The target is an HPt domain-containing protein from Bordetella ansorpii: MPMPPPPGGQADSPSHDQPGLAMLDLPRLRGICPDAAQLNRLLILAREHLHSDLVRMRAALERGDAVAAAERVHHIKGAACMLCRAGDGLLGQLDAARAAMLGCVTMPVIADEVKLMEDGLLKLDLQLLAALHGPAA

The starting design is a 71-residue minibinder: NNVEELLKELEEKSGPSGVYLMFKLIKQEREIKGEEKAYRILKRFVKDVLGDNVSEKEIEEVADVIFEELQ

Computed backbone of the complex, before any changes:
Amino acid sequence: MPMPPPPGGQADSPSHDQPGLAMLDLPRLRGICPDAAQLNRLLILAREHLHSDLVRMRAALERGDAVAAAERVHHIKGAACMLCRAGDGLLGQLDAARAAMLGCVTMPVIADEVKLMEDGLLKLDLQLLAALHGPAA
Amino acid sequence: NNVEELLKELEEKSGPSGVYLMFKLIKQEREIKGEEKAYRILKRFVKDVLGDNVSEKEIEEVADVIFEELQ
């Protein structure tokens, strides 16, 4: 699930750290890891963790193991809590997807919640990637 | 007992996966930059999670317990 970065040289500065745009809480993470190399290693670990858990979640769903899939989503939520701003909507999407997995065994019923959660995780992953490629880390 | 309560709070607020990511970073930093730099990251993480309600001494006590466990 690697996503390509947006092309460099886009039109100007759409949102210089606008609070409503960022899921990823870079200022808080910089407080924990003020060294750019340390922060980059954390961001790389986060992307690897999210990717691995998504692969495992999808594999569990394909074999009909909704409990194992829900466990992966719960694990992803822990990482999202560390990475994201408080109150970000992704946390609710993760909760909703997990609840659907635990309350229903069929793929079509679960699919809508999984899609919403995956769209949110894609957005987070793109912000992680942008932070790794930006001039300031 | 106060450290024990703070460790429980840290676990509840971070969740297992947030702790997992941070511990992996700390172990990498220990190997790359040595124990002092790794310990500083751990202290900042503990402070970030537990927030303004804890003193620097309490942060150090919690971080010391965790850092010992990571060895």

The site is mostly helical. The binder's helix 2 lays L21, M22 and L25 across a hydrophobic patch that includes target L42, L45, A46 and M82. Target H49 and H75 flank one end of this patch, and target Q38 and R41 the other. The binder's helix 3 meets target R28, I32 and P34.

All structures and binding changes here come from a prediction model, and none is measured at the bench. Each candidate makes one mutation in the current lead, the best binder so far.

## Candidate 1: F45V

F45, in helix 3, rests against target I32. With valine there, predicted affinity is essentially unchanged. V45 only grazes target I32 and M82, while binder R44 gains a hydrogen bond to the backbone of target I32. Such adjustments may offset the missing ring. The starting design remains the lead.

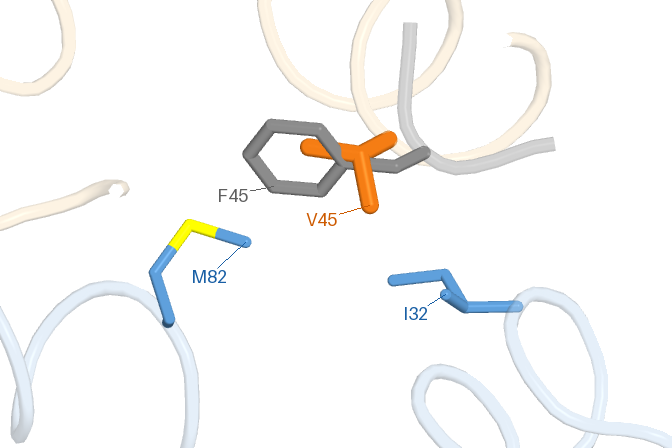
F45V beside target I32 and M82, with the old side chain gray, the new one orange and target residues blue. The close-ups each come from a single predicted structure, whose polar contacts are dashed; only those that persist from model to model count as bonds in the text.

## Candidate 2: K37L

K37, also in helix 3, just brushes target Q38. The mutation is expected to hurt and is dropped. L37 makes no consistent contact with the target, and losing so faint a contact does not readily explain the result.

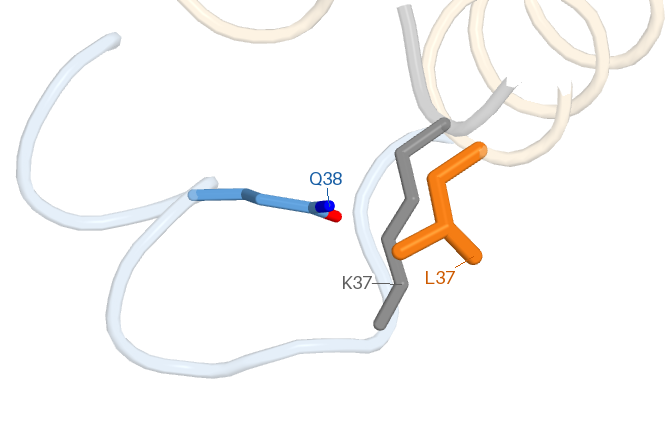
K37L near target Q38.

## Candidate 3: Y20R

In helix 2, Y20 lies against target H49. Arginine leaves predicted binding about level, so the lead stands. R20 only skims target H49 and H75, and binder F45 loses its contact with target I32. The tyrosine ring appears dispensable.

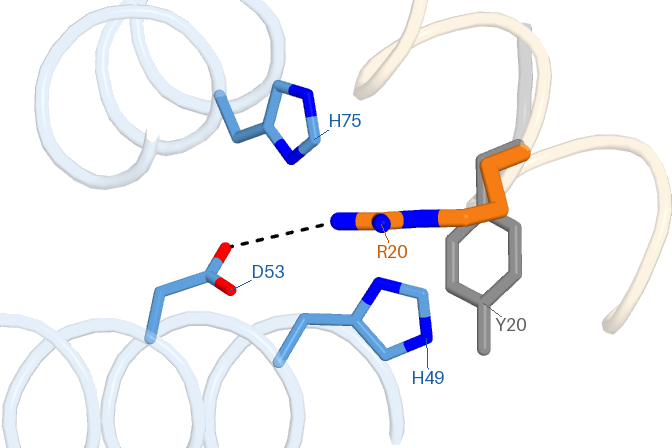
Y20R with target H49, D53 and H75.

## Candidate 4: K24D

K24, one turn along, leans on target L45. Reversing its charge is expected neither to help nor to hurt, and lysine stays. D24 hydrogen-bonds to target H49 instead, and binder P16 picks up target H74. The new contacts may simply be worth as much as the old.

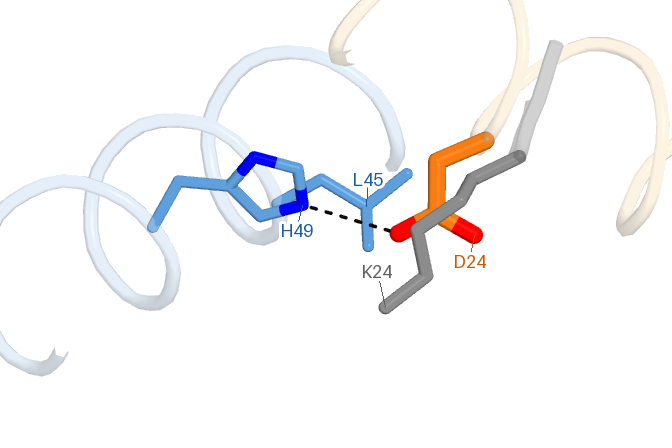
K24D with target L45 and H49.

## Candidate 5: K24M

The same lysine, against target L45, now becomes methionine. Predicted affinity decreases sharply, and the mutation is discarded. The model cannot place this variant on the target reliably, so there are no contacts to explain the loss.

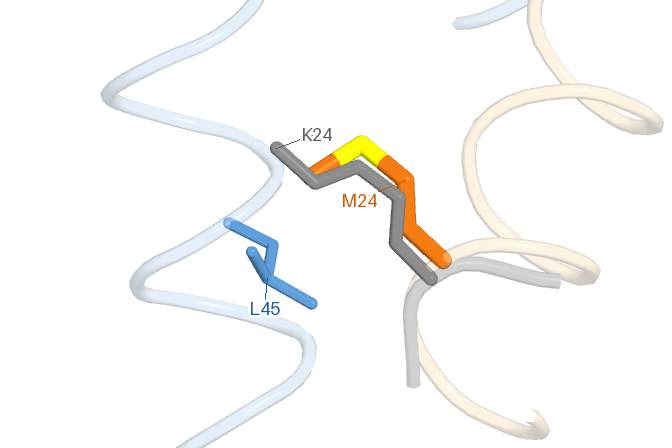
K24M near target L45, with the variant laid onto the earlier design's pose.

## Candidate 6: S17G

S17, early in helix 2, hydrogen-bonds to target H49 and the backbone of target H75, and sits against target H75, G78 and A79. Removing its side chain is predicted to strengthen binding, and this becomes the current lead.

G17 touches those last three residues only lightly. Binder P16 gains contact with target H74, while binder F45 leaves target I32. Serine may crowd the two helices, and its hydrogen bonds may not repay the cost of stripping water from a hydroxyl.

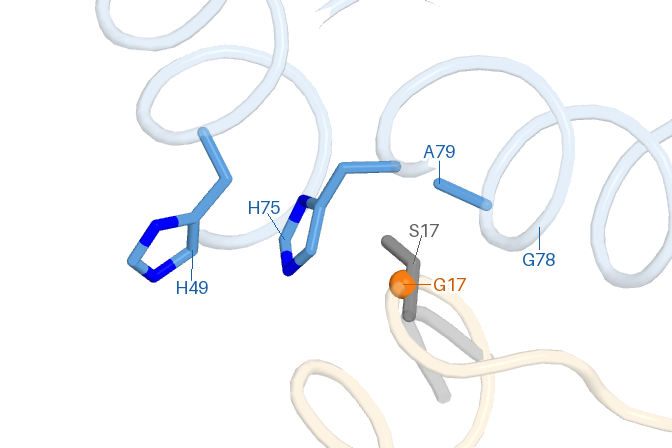
S17G with target H49, H75, G78 and A79.

## Candidate 7: S14A

S14, in helix 1, barely reaches target G78. With alanine, predicted affinity increases, so the lead is now S14A/S17G. A14 makes the same faint contact, which leaves the gain unexplained at the interface. Alanine's greater preference for helices may steady the binder.

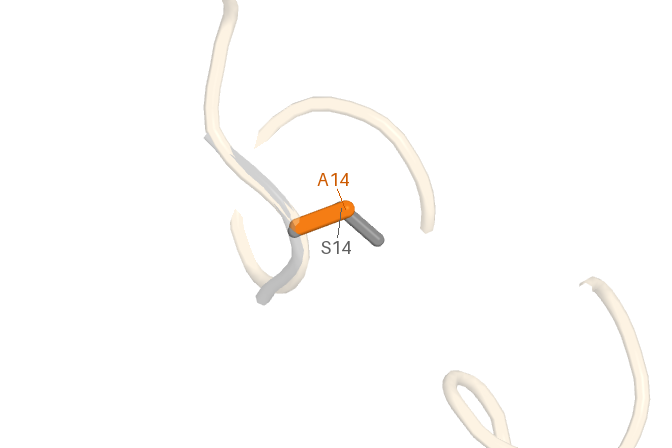
S14A, with no target residue close enough to be drawn.

## Candidate 8: M22F

In the current lead, M22 of helix 2 contacts target L42 and M82. Phenylalanine is expected to help and is carried forward, giving S14A/S17G/M22F. F22 keeps both partners and adds target I32, while binder V49 settles against target M82. The larger, more rigid side chain probably fills this hydrophobic space better.

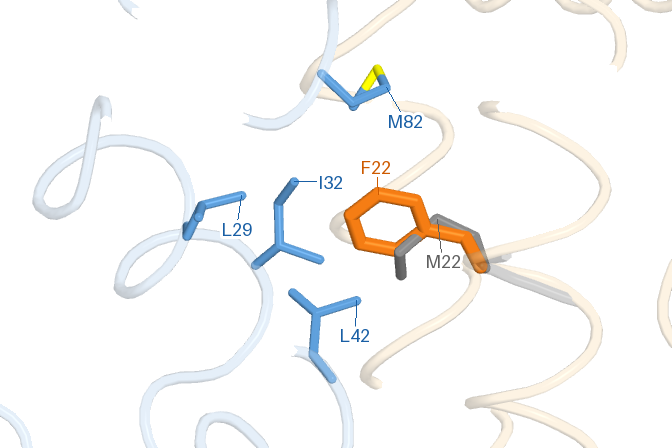
M22F among target L29, I32, L42 and M82.

## Candidate 9: D48S

D48, in helix 3, forms a salt bridge with target R28 and also contacts target I32. By the model, the serine variant is about as likely to bind, and it is not adopted. S48 stays against target I32 and hydrogen-bonds to target R28 through both side chain and backbone, which plausibly replaces the charge pair.

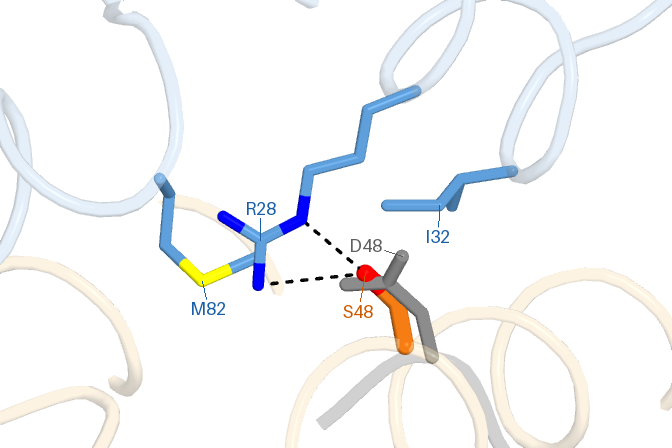
D48S with target R28, I32 and M82.

## Candidate 10: L21H

L21 sits at the center of the interface, among target L42, L45, A46 and L83. Histidine is predicted to weaken binding greatly, so leucine stays.

H21 hydrogen-bonds to target H49 and the backbone of target L42 but no longer reaches target L83. Binder I32 also loses target R41. Burying a polar ring among hydrophobic side chains likely costs more than the new bonds return.

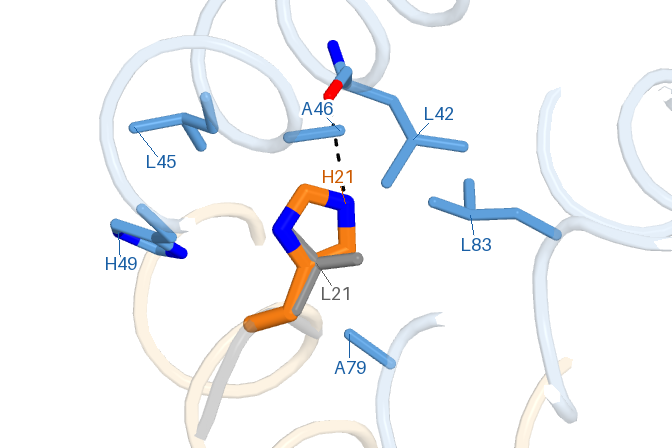
L21H among target L42, L45, A46, H49, A79 and L83.

## Candidate 11: Q28R

Q28, farther along helix 2, lies against target L45. Predicted affinity holds steady with arginine, and the lead is unchanged. R28 of the binder gives up that contact and only brushes target R41, suggesting that this position contributes little.

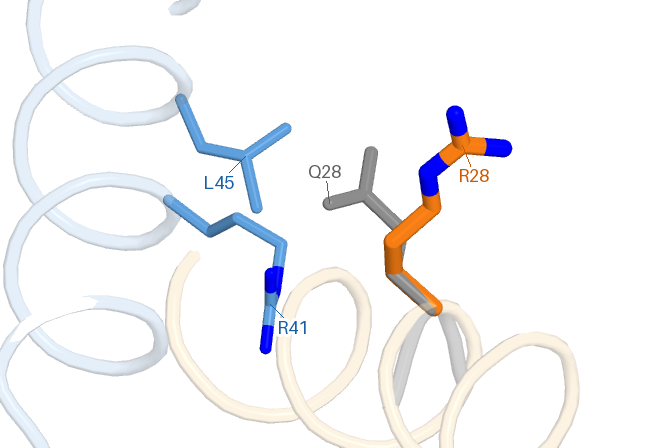
Q28R with target R41 and L45.

## Candidate 12: A14R

The alanine introduced in helix 1 lightly touches target G78 and M82. Arginine makes the design far less likely to bind, by the model, and is rejected.

R14 rests on target M82 but brings its positive charge close to target R28. Binder L21 gains target M82, whereas binder F22 loses target L42 and binder V49 loses target M82. Charge repulsion and disturbed hydrophobic packing probably both contribute.

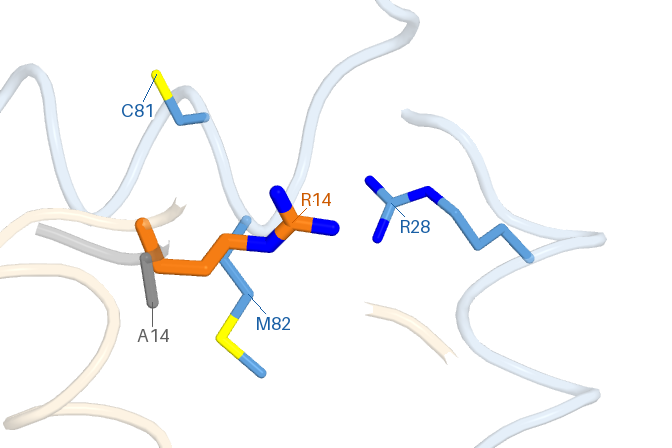
A14R with target R28, C81 and M82.

## Candidate 13: P16V

P16, near the start of helix 2, contacts target H74. Valine makes little difference to predicted binding, so proline is retained. V16 merely grazes target H75, which suggests that the contact with target H74 is not essential.

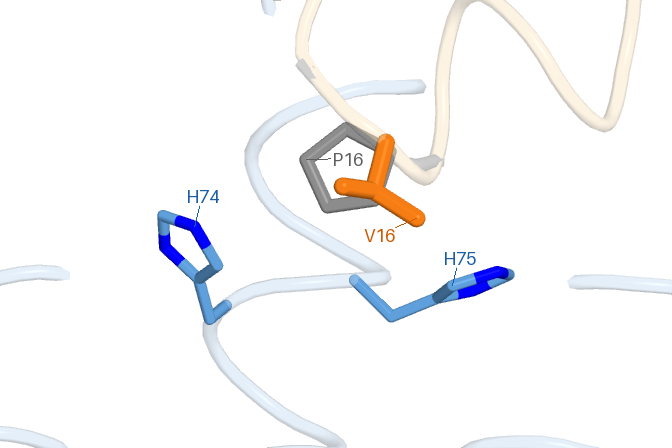
P16V beside target H74 and H75.

## Candidate 14: P16T

The same proline, against target H74, now becomes threonine. Expected affinity is again about the same, and the lead stands. T16 makes only glancing contact with target H74 and H75. This edge position seems to accept polar and nonpolar side chains of similar size.

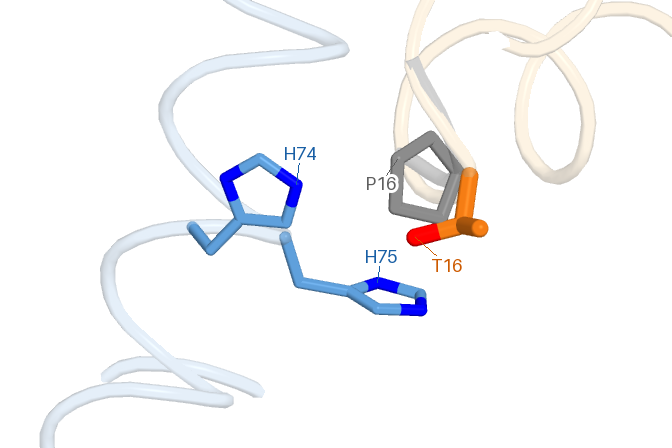
P16T beside target H74 and H75.

## Candidate 15: L25A

L25, in the middle of helix 2, spans target R41, L42 and L45. Trimming it to alanine is predicted to leave binding much as it is, and the lead keeps leucine. A25 scarcely reaches target L42 and L45, while binder Q28 shifts from target L45 to target R41. That shift may compensate, or the leucine may matter less than its contacts suggest.

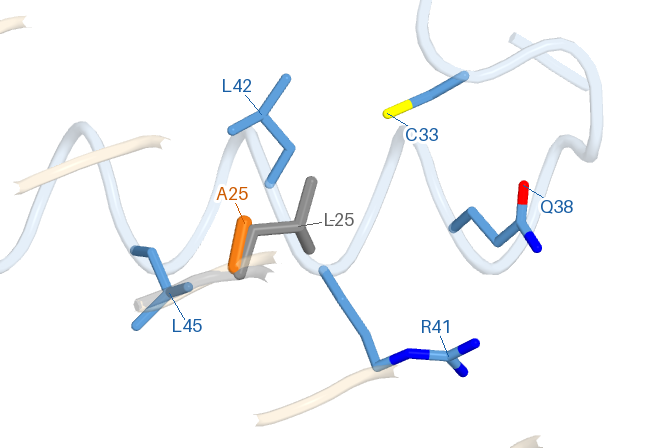
L25A with target C33, Q38, R41, L42 and L45.

## Candidate 16: K24M

Methionine is tried again at position 24, where the current lead's lysine contacts target L45 and H49. This time predicted affinity hardly moves, and the mutation is not kept. M24 retains only target H49.

Since the same mutation is expected to hurt the starting design badly, its effect seems to depend on the surrounding sequence. The mutations adopted since may anchor the binder well enough to tolerate it.

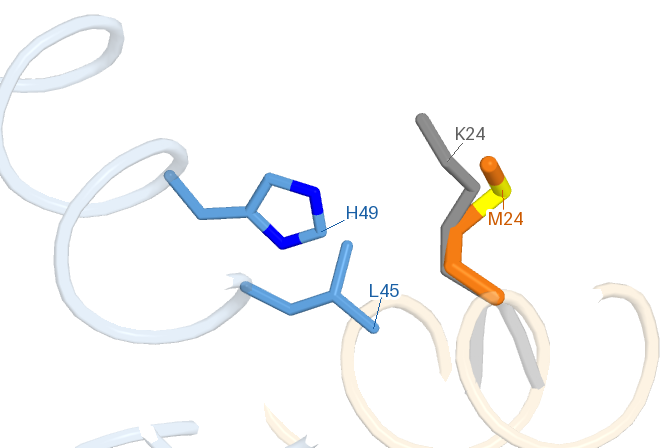
K24M with target L45 and H49.

## The final design

The best design is S14A/S17G/M22F, with a confidently modelled interface and far stronger predicted binding than the start.

Its sequence is: NNVEELLKELEEKAGPGGVYLFFKLIKQEREIKGEEKAYRILKRFVKDVLGDNVSEKEIEEVADVIFEELQ

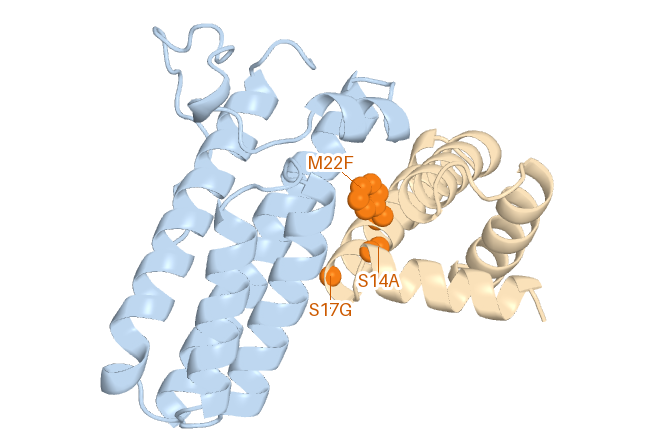
The final complex, with the target pale blue, the binder pale orange and the side chains that differ from the start as orange spheres.

## What the target wants

The predictions favor a hydrophobic center on binder helix 2: leucine at 21 against target L42, L45, A46 and L83, and phenylalanine at 22 against target I32, L42 and M82. Nearby, where the binder approaches target G78, they favor small residues, with glycine at 17 and alanine at 14.

Around this center, binder F45 and V49 cover target M82, and binder E29 and D48 pair with target R41 and R28, respectively. Serine serves about as well at 48, while positions 29 and 49 are untested. Binder positions 16, 20, 25, 28 and 45 tolerate the single mutations tried, and tolerance at 24 depends on the rest of the design.

The predictions argue most strongly against polar histidine at 21, even with its added hydrogen bonds, and against bulky, positive arginine at 14, near target R28. They also disfavor leucine at 37, for no clear reason. Overall, they favor close hydrophobic fit over extra hydrogen bonds.